# Exploring a minibinder against a response regulator receiver protein

The target is a response regulator receiver protein from Anaerohalosphaera lusitana.

Target sequence: MDQMKDSDMSNNILIVDDSVLMRAALKRTIDMVDLEIGSVFEAGDGEEALAVIEKERVDLILSDLNMPNIGGVELVEKLKHDERYAQIPIVVISTESSEVRVEDLMEQGVSDFLHKPFRPNEFRDVLIKNLGVCHGNS

Starting binder, the first template: PPPSSSDDELEEMLYEFLKMLTEYEEIKRKKEKKGEDDEDEEDDEFEEMEKRAKRLLKEILANA

Co-folded model of the target and the binder:
């Protein structure tokens, strides 16, 4: 049972990355950018991500591309073909530089692509764009 | 209010941390593509990088 009313909180984010350290870095960056963010959920691969999405309200997914088991490409595909979750914006965070692969992801419905490594301001801009927040809590 | 100068220092720390983790991920993926553990010192460097990253993260969280 959730102790917080997610509908009364700011947007909830799910971080999908197989690196515990990368997920921790992303969470710290989210805290730093001073936006109205509610809960930040984590998953180590696409299978865990799907399980979290079934249990929690997720408003934005930040997913790595290269993960073991169910990778970022397959995760995007599964979510965009499920009408329950197809509206959740997905931002891919990766070192991928192939324009063909990036274009393929965008065609599958990925909302944005953020190259690693990135600066917090770049991250903030991507969050604002995909969450539509007007004002951060300052 | 506008961010203070200490936010710039934290931004640089996080950016350097992300760069280190990105290199870590690239090394990890190269080893998976080879499909073979090499006896080179690269394996020791990989483990040492991971240990340093965990320590740095612990310090960042403790100072938040």
């Amino acid at each position: 049972m959730d102790q917080m009313k997610d509908s009364d909180m700011s947007n909830n984010i799910l971080i999908v990355d197989d690196s515990v350290l990368m997920r921790a870095a992303l969470k710290r960056t989210i805290d730093m950018v001073d936006l109205e963010i509610g809960s930040v959920f984590e998953a180590g691969d696409g299978e865990e991500a799907l399980a979290v999405i079934e249990k929690e309200r997720v408003d934005l997914i930040l997913s790595d591309l290269n993960m073991p088991n169910i990778g970022g490409v397959e995760l995007v595909e599964k979510l965009k073909h499920d009408e329950r979750y197809a509206q959740i914006p997905i931002v891919v965070i990766s070192t991928e530089s192939s324009e063909v692969r990036v274009e393929d992801l965008m065609e599958q419905g990925v909302s944005d692509f953020l190259h690693k490594p990135f600066r917090p301001n770049e991250f903030r801009d991507v969050l604002i764009k995909n969450l539509g927040v007007c004002h951060g809590n300052s | 209010p506008p961010p203070s100068s200490s936010d710039d220092e934290l931004e640089e720390m996080l950016y350097e941390f992300l760069k280190m983790l990105t290199e870590y991920e690239e090394i990890k993926r190269k080893k998976e593509k080879k499909g073979e553990d090499d006896e080179d010192e690269e394996d020791d460097e990989f483990e040492e990088m991971e240990k340093r990253a965990k320590r740095l993260l612990k310090e960042i969280l403790a100072n938040a």

Every structure and effect on binding here is a model's prediction, presumably a reasonable guess, and none has been measured.

## 1. D7W and Y15L

What happens when binder Asp7, which grazes target Met32, becomes tryptophan, and Tyr15, which rests on target Pro117, Phe118 and Arg119, becomes leucine?

Prediction: The design scores below the template and cannot be placed reliably on the target. Leucine may cover that patch less well than a flat ring, though either change could be responsible.

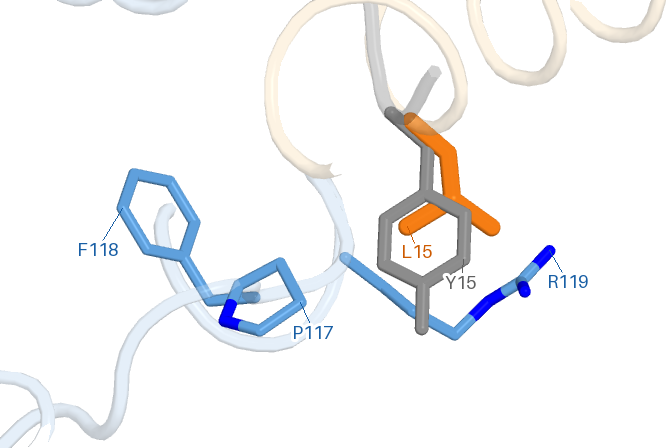
Y15L, with the old side chain gray, the new one orange, and target Pro117, Phe118 and Arg119 blue. Only one of the repeated predictions is pictured each time, with dashes for its possible hydrogen bonds; some don't hold up in repeat predictions, and the text doesn't count them.

## 2. L18M, E50H and R55K

Binder Leu18 touches target Met22 and Phe118, while Glu50 and Arg55 have no lasting partners. What do methionine, histidine and lysine do in their places?

Prediction: They score about level with the template, which stays. Met18 meets target Pro117 and Phe118, and His50 brushes target Leu21. Methionine probably preserves leucine's hydrophobic role.

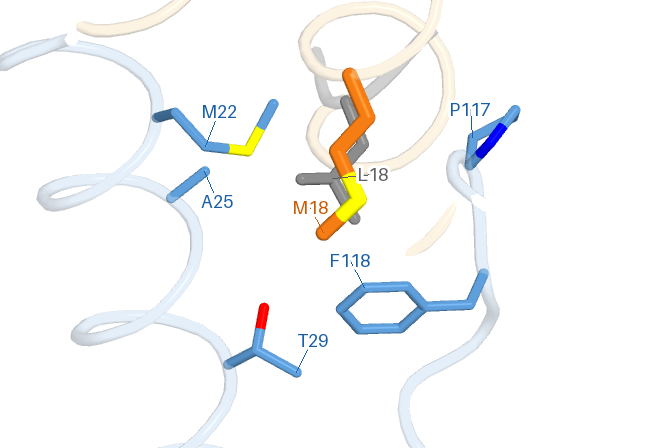
L18M beside target Met22, Pro117 and Phe118.

## 3. E12A and R29A

Binder Glu12 forms a salt bridge with target Arg119. Arg29 forms one with target Asp64 and hydrogen-bonds to the target backbone at Asn66. What if both become alanine?

Prediction: The score hardly moves, so the template is kept. Neither alanine holds a contact. The lost salt bridges may add little net benefit, since charged groups also interact well with water.

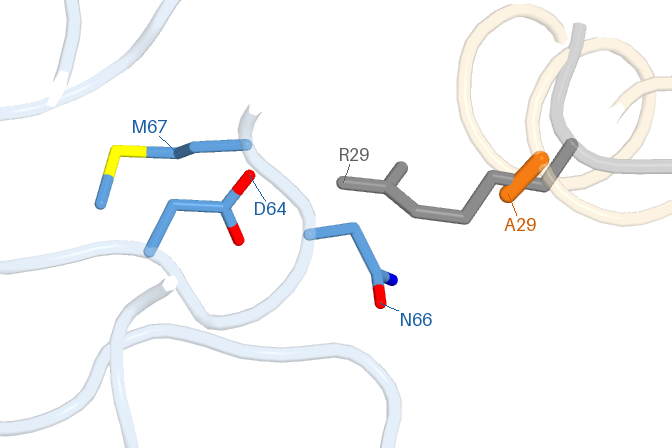
R29A near target Asp64, Asn66 and Met67.

## 4. L10E and E12D

How does the binder respond when Leu10, against target Met32, becomes glutamate, and Glu12, paired with target Arg119, shortens to aspartate?

Prediction: It roughly ties the template and is set aside. Asp12 keeps the pairing, and Glu10 forms a salt bridge with target Arg28, perhaps offsetting the lost hydrophobic contact.

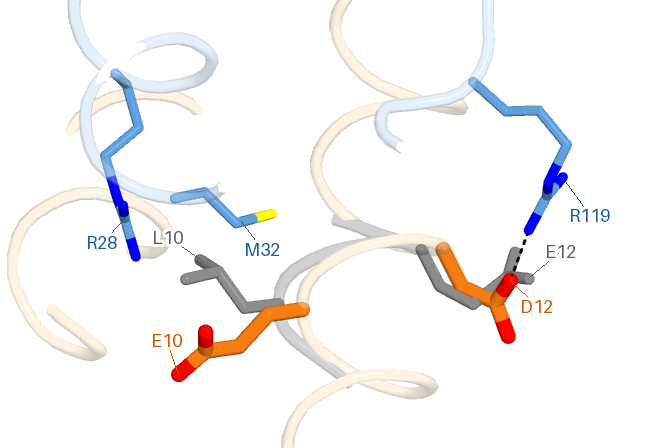
L10E and E12D with target Arg28, Met32 and Arg119.

## 5. Y15N and L57R

What if asparagine replaces binder Tyr15, on target Pro117 through Arg119, and arginine replaces Leu57, on target Ala24?

Prediction: The score falls below the template's, and no dependable binding arrangement emerges. Losing Tyr15 is the likely cause, as in design 1, although the new charge could contribute.

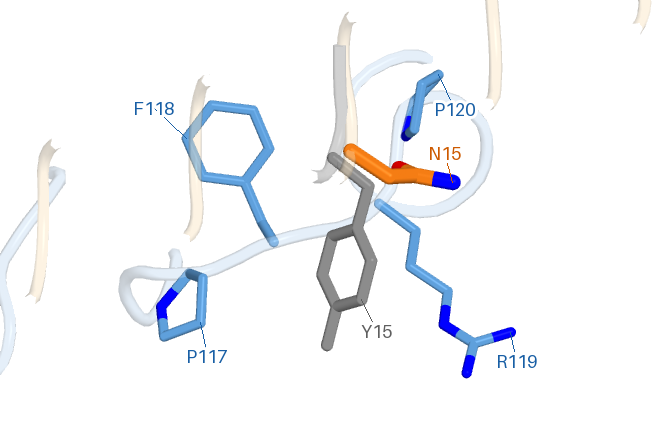
Y15N beside target Pro117 through Pro120.

## 6. E25D and N63F

Binder Glu25 pairs with target Lys116 but lies near the negative target Asp17. Asn63, in the binder's tail, has no regular contact. What do aspartate and phenylalanine bring?

Prediction: This design scores far above the template and replaces it. Asp25, still near Asp17, trades its salt bridge for a hydrogen bond to target Ser19. Phe63 hydrogen-bonds through its backbone to target Arg28. Binder Leu10 also reaches that arginine, and Glu11 bonds to target Asn121. The binder may sit better overall, but neither change can be credited alone.

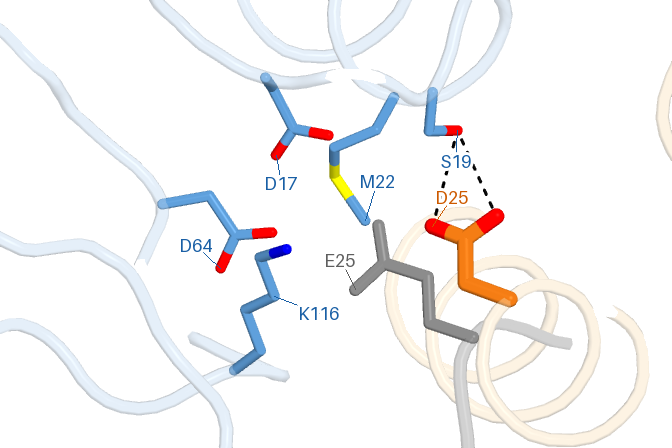
E25D among target Asp17, Ser19 and Lys116.

## 7. F17M and T22E

Binder Phe17 lies on target Ala25, and Thr22 skims target Met22, Thr95, Lys116 and Pro117. How do methionine and glutamate compare?

Prediction: The pair scores below the template. Glu22 settles against target Thr95, but Met17 scarcely reaches Ala25, and the contacts just gained by binder Leu10 and Glu11 disappear. Looser packing may explain the drop.

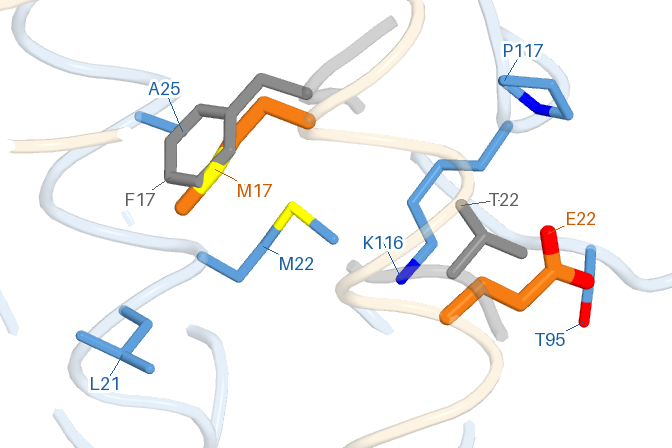
T22E and F17M with target Ala25, Thr95 and Lys116.

## 8. E11T, Y15Q and A53Y

Binder Glu11 contacts target Met32, Pro120 and Asn121, Tyr15 covers target Pro117 through Arg119, and Ala53 grazes target Leu21. What follows from threonine, glutamine and tyrosine there?

Prediction: The design scores far below the template, with no trustworthy placement. All three designs lacking a ring at position 15 share this problem, suggesting that Tyr15 is an anchor.

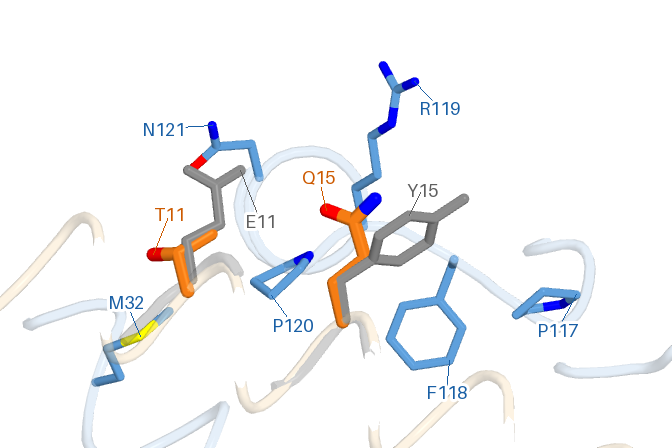
Y15Q and E11T near target Met32 and Pro117 through Asn121.

## 9. E11Q, L18V and L57K

Binder Glu11 meets target Met32, Pro120 and Asn121, Leu18 meets target Met22 and Phe118, and Leu57 meets target Ala24. What if they become glutamine, valine and lysine?

Prediction: The result scores on a par with the template, which remains. All those contacts survive, and Val18 adds target Pro117. Position 11 apparently needs no charge, and lysine's carbon chain may stand in for leucine.

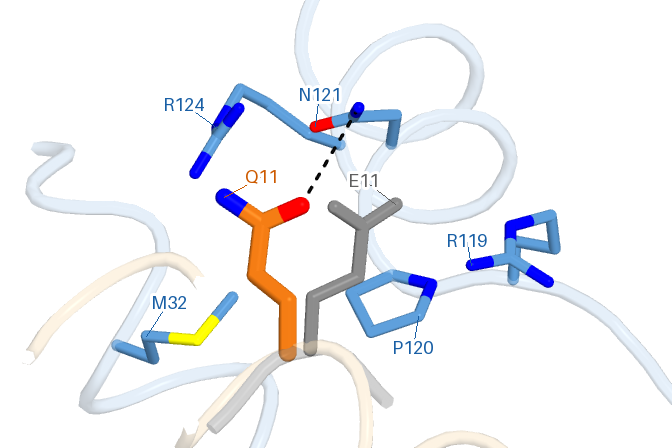
E11Q beside target Met32, Pro120 and Asn121.

## 10. L10D, E11D and L57W

Binder Leu10 leans on target Arg28 and Met32, Glu11 on target Met32 and Pro120, and Leu57 on target Ala24. What comes of two aspartates and a tryptophan?

Prediction: Together they score below the template. Asp10 only brushes Met32, and Asp11 retains just Pro120. Trp57 spreads over target Ala24, Ala25 and Arg28, while binder Ile60 and Phe63 lose their backbone hydrogen bonds to that arginine. Short acids probably cover Met32 poorly, and tryptophan may disturb Arg28.

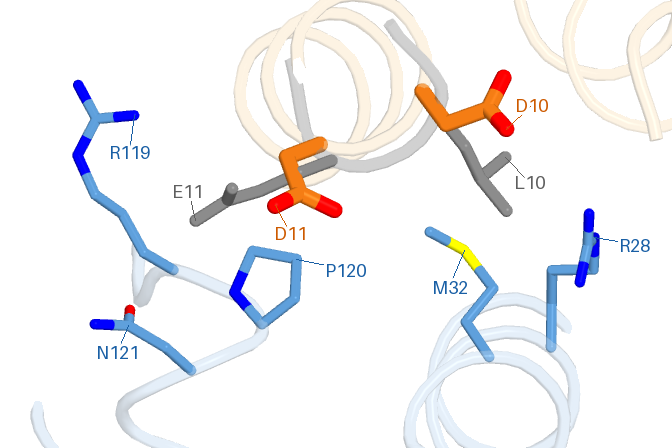
E11D and L10D with target Arg28, Met32 and Pro120.

## 11. Y15W and K19L

What if binder Tyr15, on target Pro117 through Arg119, grows to tryptophan while Lys19, also on Pro117, becomes leucine?

Prediction: This design scores below the template. Both positions keep their partners, though binder Glu11 loses its hydrogen bond to target Asn121. An aromatic ring seems to preserve placement, and the contacts do not clearly explain the decline.

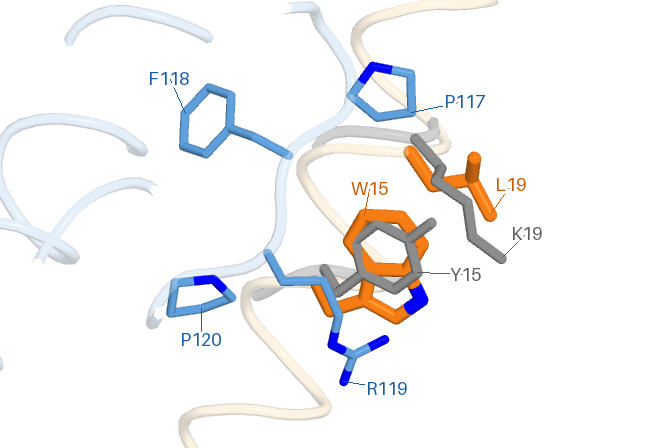
Y15W and K19L against target Pro117 through Pro120.

## 12. F17L and I60V

Binder Phe17 touches target Ala25, while Ile60 rests on target Arg28 and hydrogen-bonds to it through the backbone. How do the smaller leucine and valine fare?

Prediction: They score above the template and are carried forward. Both keep those contacts, while binder Lys54 gains target Leu21 and Leu18 leaves target Met22. Smaller hydrophobic groups may fit this target helix more comfortably, though their separate effects are unknown.

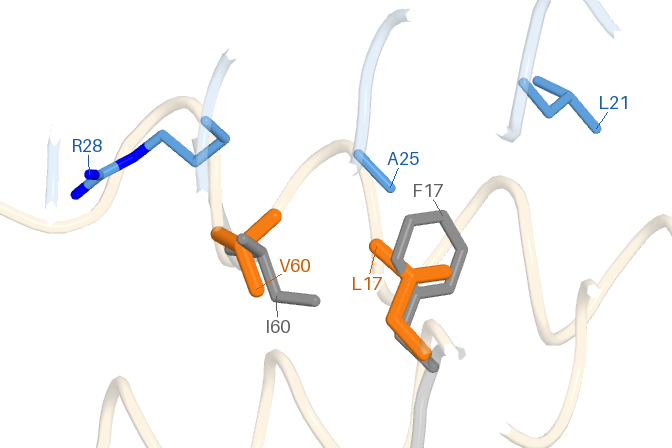
I60V and F17L near target Leu21, Ala25 and Arg28.

## 13. L10W, V60Q and L61W

Binder Leu10, Val60 and Leu61 all touch target Arg28, and Leu10 also meets target Met32. What happens with tryptophans at 10 and 61 and glutamine at 60?

Prediction: The score drops below the template's. Both tryptophans reach Met32 and Trp61 keeps Arg28, but Gln60 hardly touches the arginine, and the backbone bonds from positions 60 and 63 vanish. Added bulk may crowd this corner.

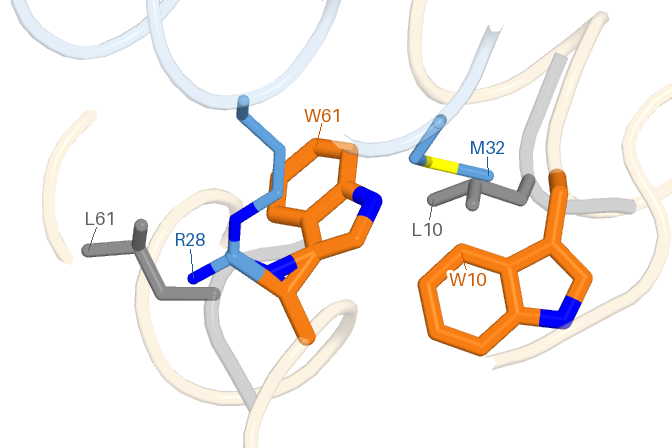
L10W and L61W beside target Arg28 and Met32.

## 14. L14Y and R29H

Binder Leu14 sits against target Arg28, Thr29 and Met32, while binder Arg29 engages target Asp18, Asp64 and Asn66. What do tyrosine and histidine do instead?

Prediction: They score far below the template. Tyr14 hydrogen-bonds to Thr29 and reaches target Phe118 and Pro120 but leaves Arg28, and His29 holds no partner. Since design 3 tolerates losing Arg29, the bulky tyrosine is the likelier cause.

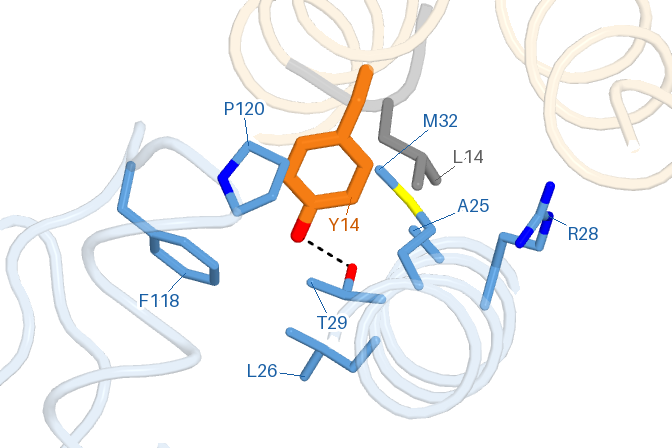
L14Y among target Thr29, Met32, Phe118 and Pro120.

## 15. L17E and D25Y

What if binder Leu17, on target Ala25, becomes glutamate, and Asp25, bonded to target Ser19, becomes tyrosine?

Prediction: The score lands far below the template's. Glu17 pairs with target Arg28, which binder Leu10 no longer touches. Tyr25 keeps the Ser19 bond and adds target Met22. The new contacts may not repay the loss of hydrophobic cover over Ala25, or the ring may shift the binder.

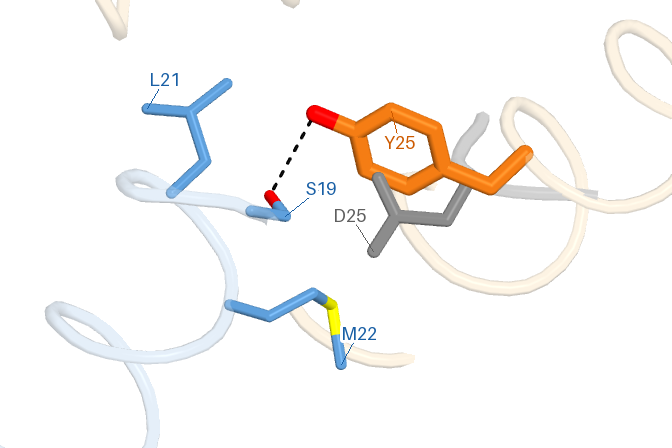
D25Y beside target Ser19, Leu21 and Met22.

## 16. L14K, L17H and L18F

Binder Leu14 contacts target Arg28, Thr29 and Met32, Leu17 target Ala25, and Leu18 target Phe118. How do lysine, histidine and phenylalanine serve there?

Prediction: The combination scores far below the template. Lys14 lies on target Met32 and Pro120, His17 loses contact, and Phe18 spans target Met22, Ala25, Leu26 and Phe118. Polar groups probably suit this largely hydrophobic center poorly, though the larger ring could also interfere.

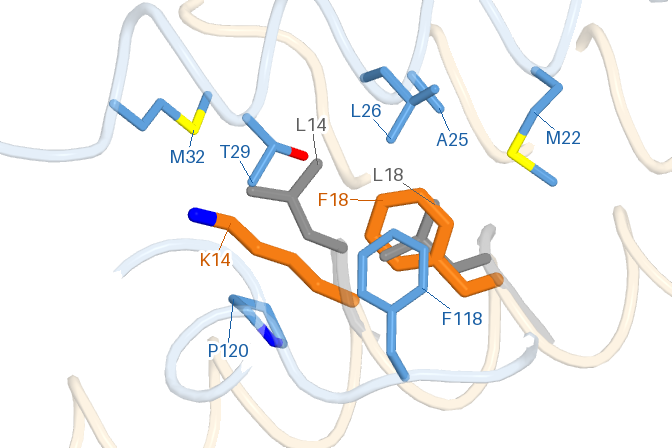
L18F and L14K with target Met22, Met32, Phe118 and Pro120.

## 17. E11A and D25E

Binder Glu11 touches target Met32 and Pro120, and Asp25 bonds to target Ser19. What if the first becomes alanine and the second returns to glutamate?

Prediction: The design scores about even with the template, which stands. Ala11 keeps Pro120, and Glu25 keeps Ser19 while lying near target Asp17 and Asp18. Either acid seems acceptable, hinting that N63F matters in design 6.

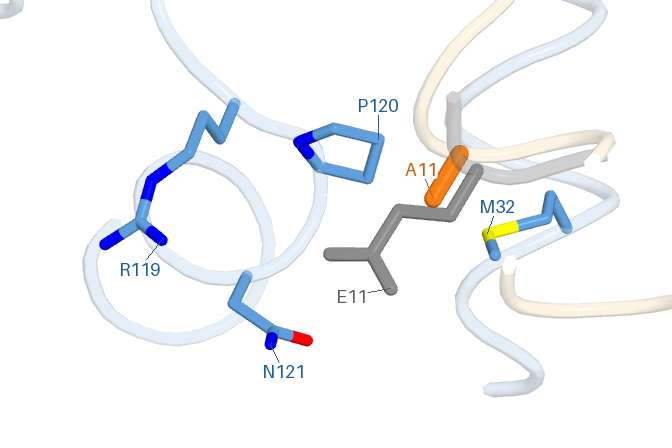
E11A near target Met32, Pro120 and Asn121.

## 18. E11A, R29Q and E47K

Binder Glu11 rests on target Met32 and Pro120, Arg29 engages target Asp18, Asp64 and Asn66, and Glu47 has no stable partner. What do alanine, glutamine and lysine yield?

Prediction: There is little difference in score, and the template is retained. Ala11 touches Pro120, Gln29 touches Asn66, and Lys47 stays free. The Arg29 salt bridges again look dispensable.

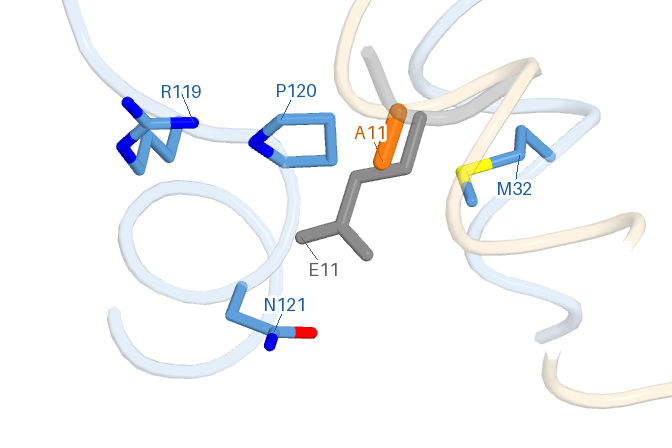
E11A with target Met32 and Arg119 through Asn121.

## 19. D7R, K28R and K34M

Binder Asp7, Lys28 and Lys34 make no consistent target contact. What happens with arginines at 7 and 28 and methionine at 34?

Prediction: The design scores above the template and takes its place. Binder Arg28 forms a salt bridge with target Asp18, Arg7 grazes target Met32, and Met34 stays free. Binder Arg29 gains target Asp17, although Glu32 now nears the like-charged target Asp18. Better pairing with this acidic patch may explain the gain, but no change is tested alone.

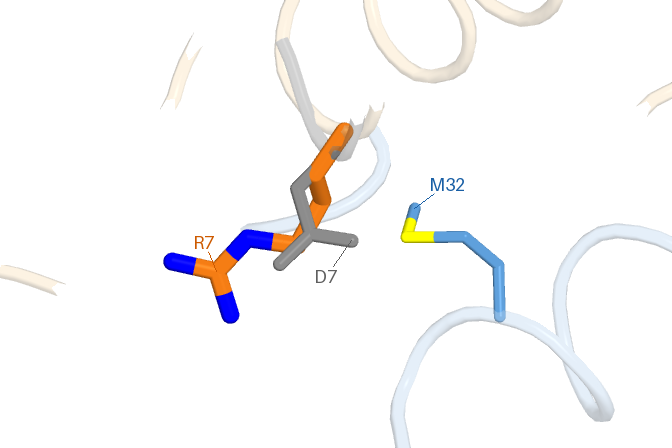
D7R beside target Met32.

## What the target wants from a binder

The best design carries D7R, F17L, E25D, K28R, K34M, I60V and N63F. It scores far above the start, with a confidently predicted interface.

Final sequence: PPPSSSRDELEEMLYELLKMLTEYDEIRRKKEKMGEDDEDEEDDEFEEMEKRAKRLLKEVLAFA

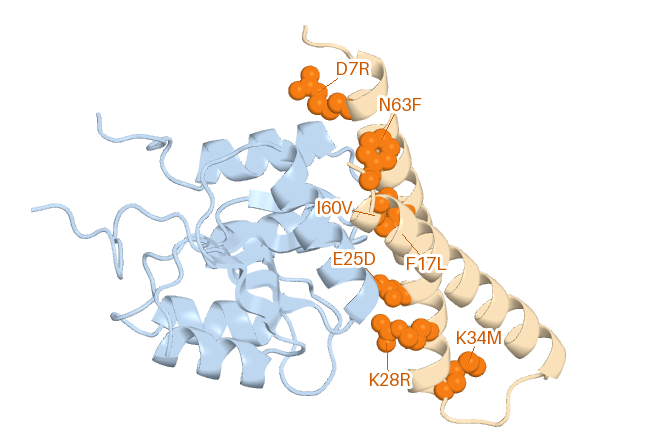
The final complex, with the target pale blue, the binder pale orange and side chains that differ from the start as orange spheres.

The predictions favor tyrosine at binder position 15, over target Pro117 through Arg119, and moderately sized hydrophobic residues at 14, 17 and 18, facing target Met32, Ala25 and Phe118. They also favor surrounding target Arg28 with binder Leu10, Val60 and Leu61, with backbone hydrogen bonds from Val60 and Phe63.

At the polar edge, the favored binder has an acid at 25 bonded to target Ser19 and arginine at 28 facing target Asp18. Binder positions 11, 12 and 29 appear more tolerant.

Because changes come in groups, individual roles remain inferences. Still, the predictions argue against replacing Tyr15, putting polar or charged residues at 14 and 17, or crowding target Arg28 with tryptophans, even when this creates new contacts.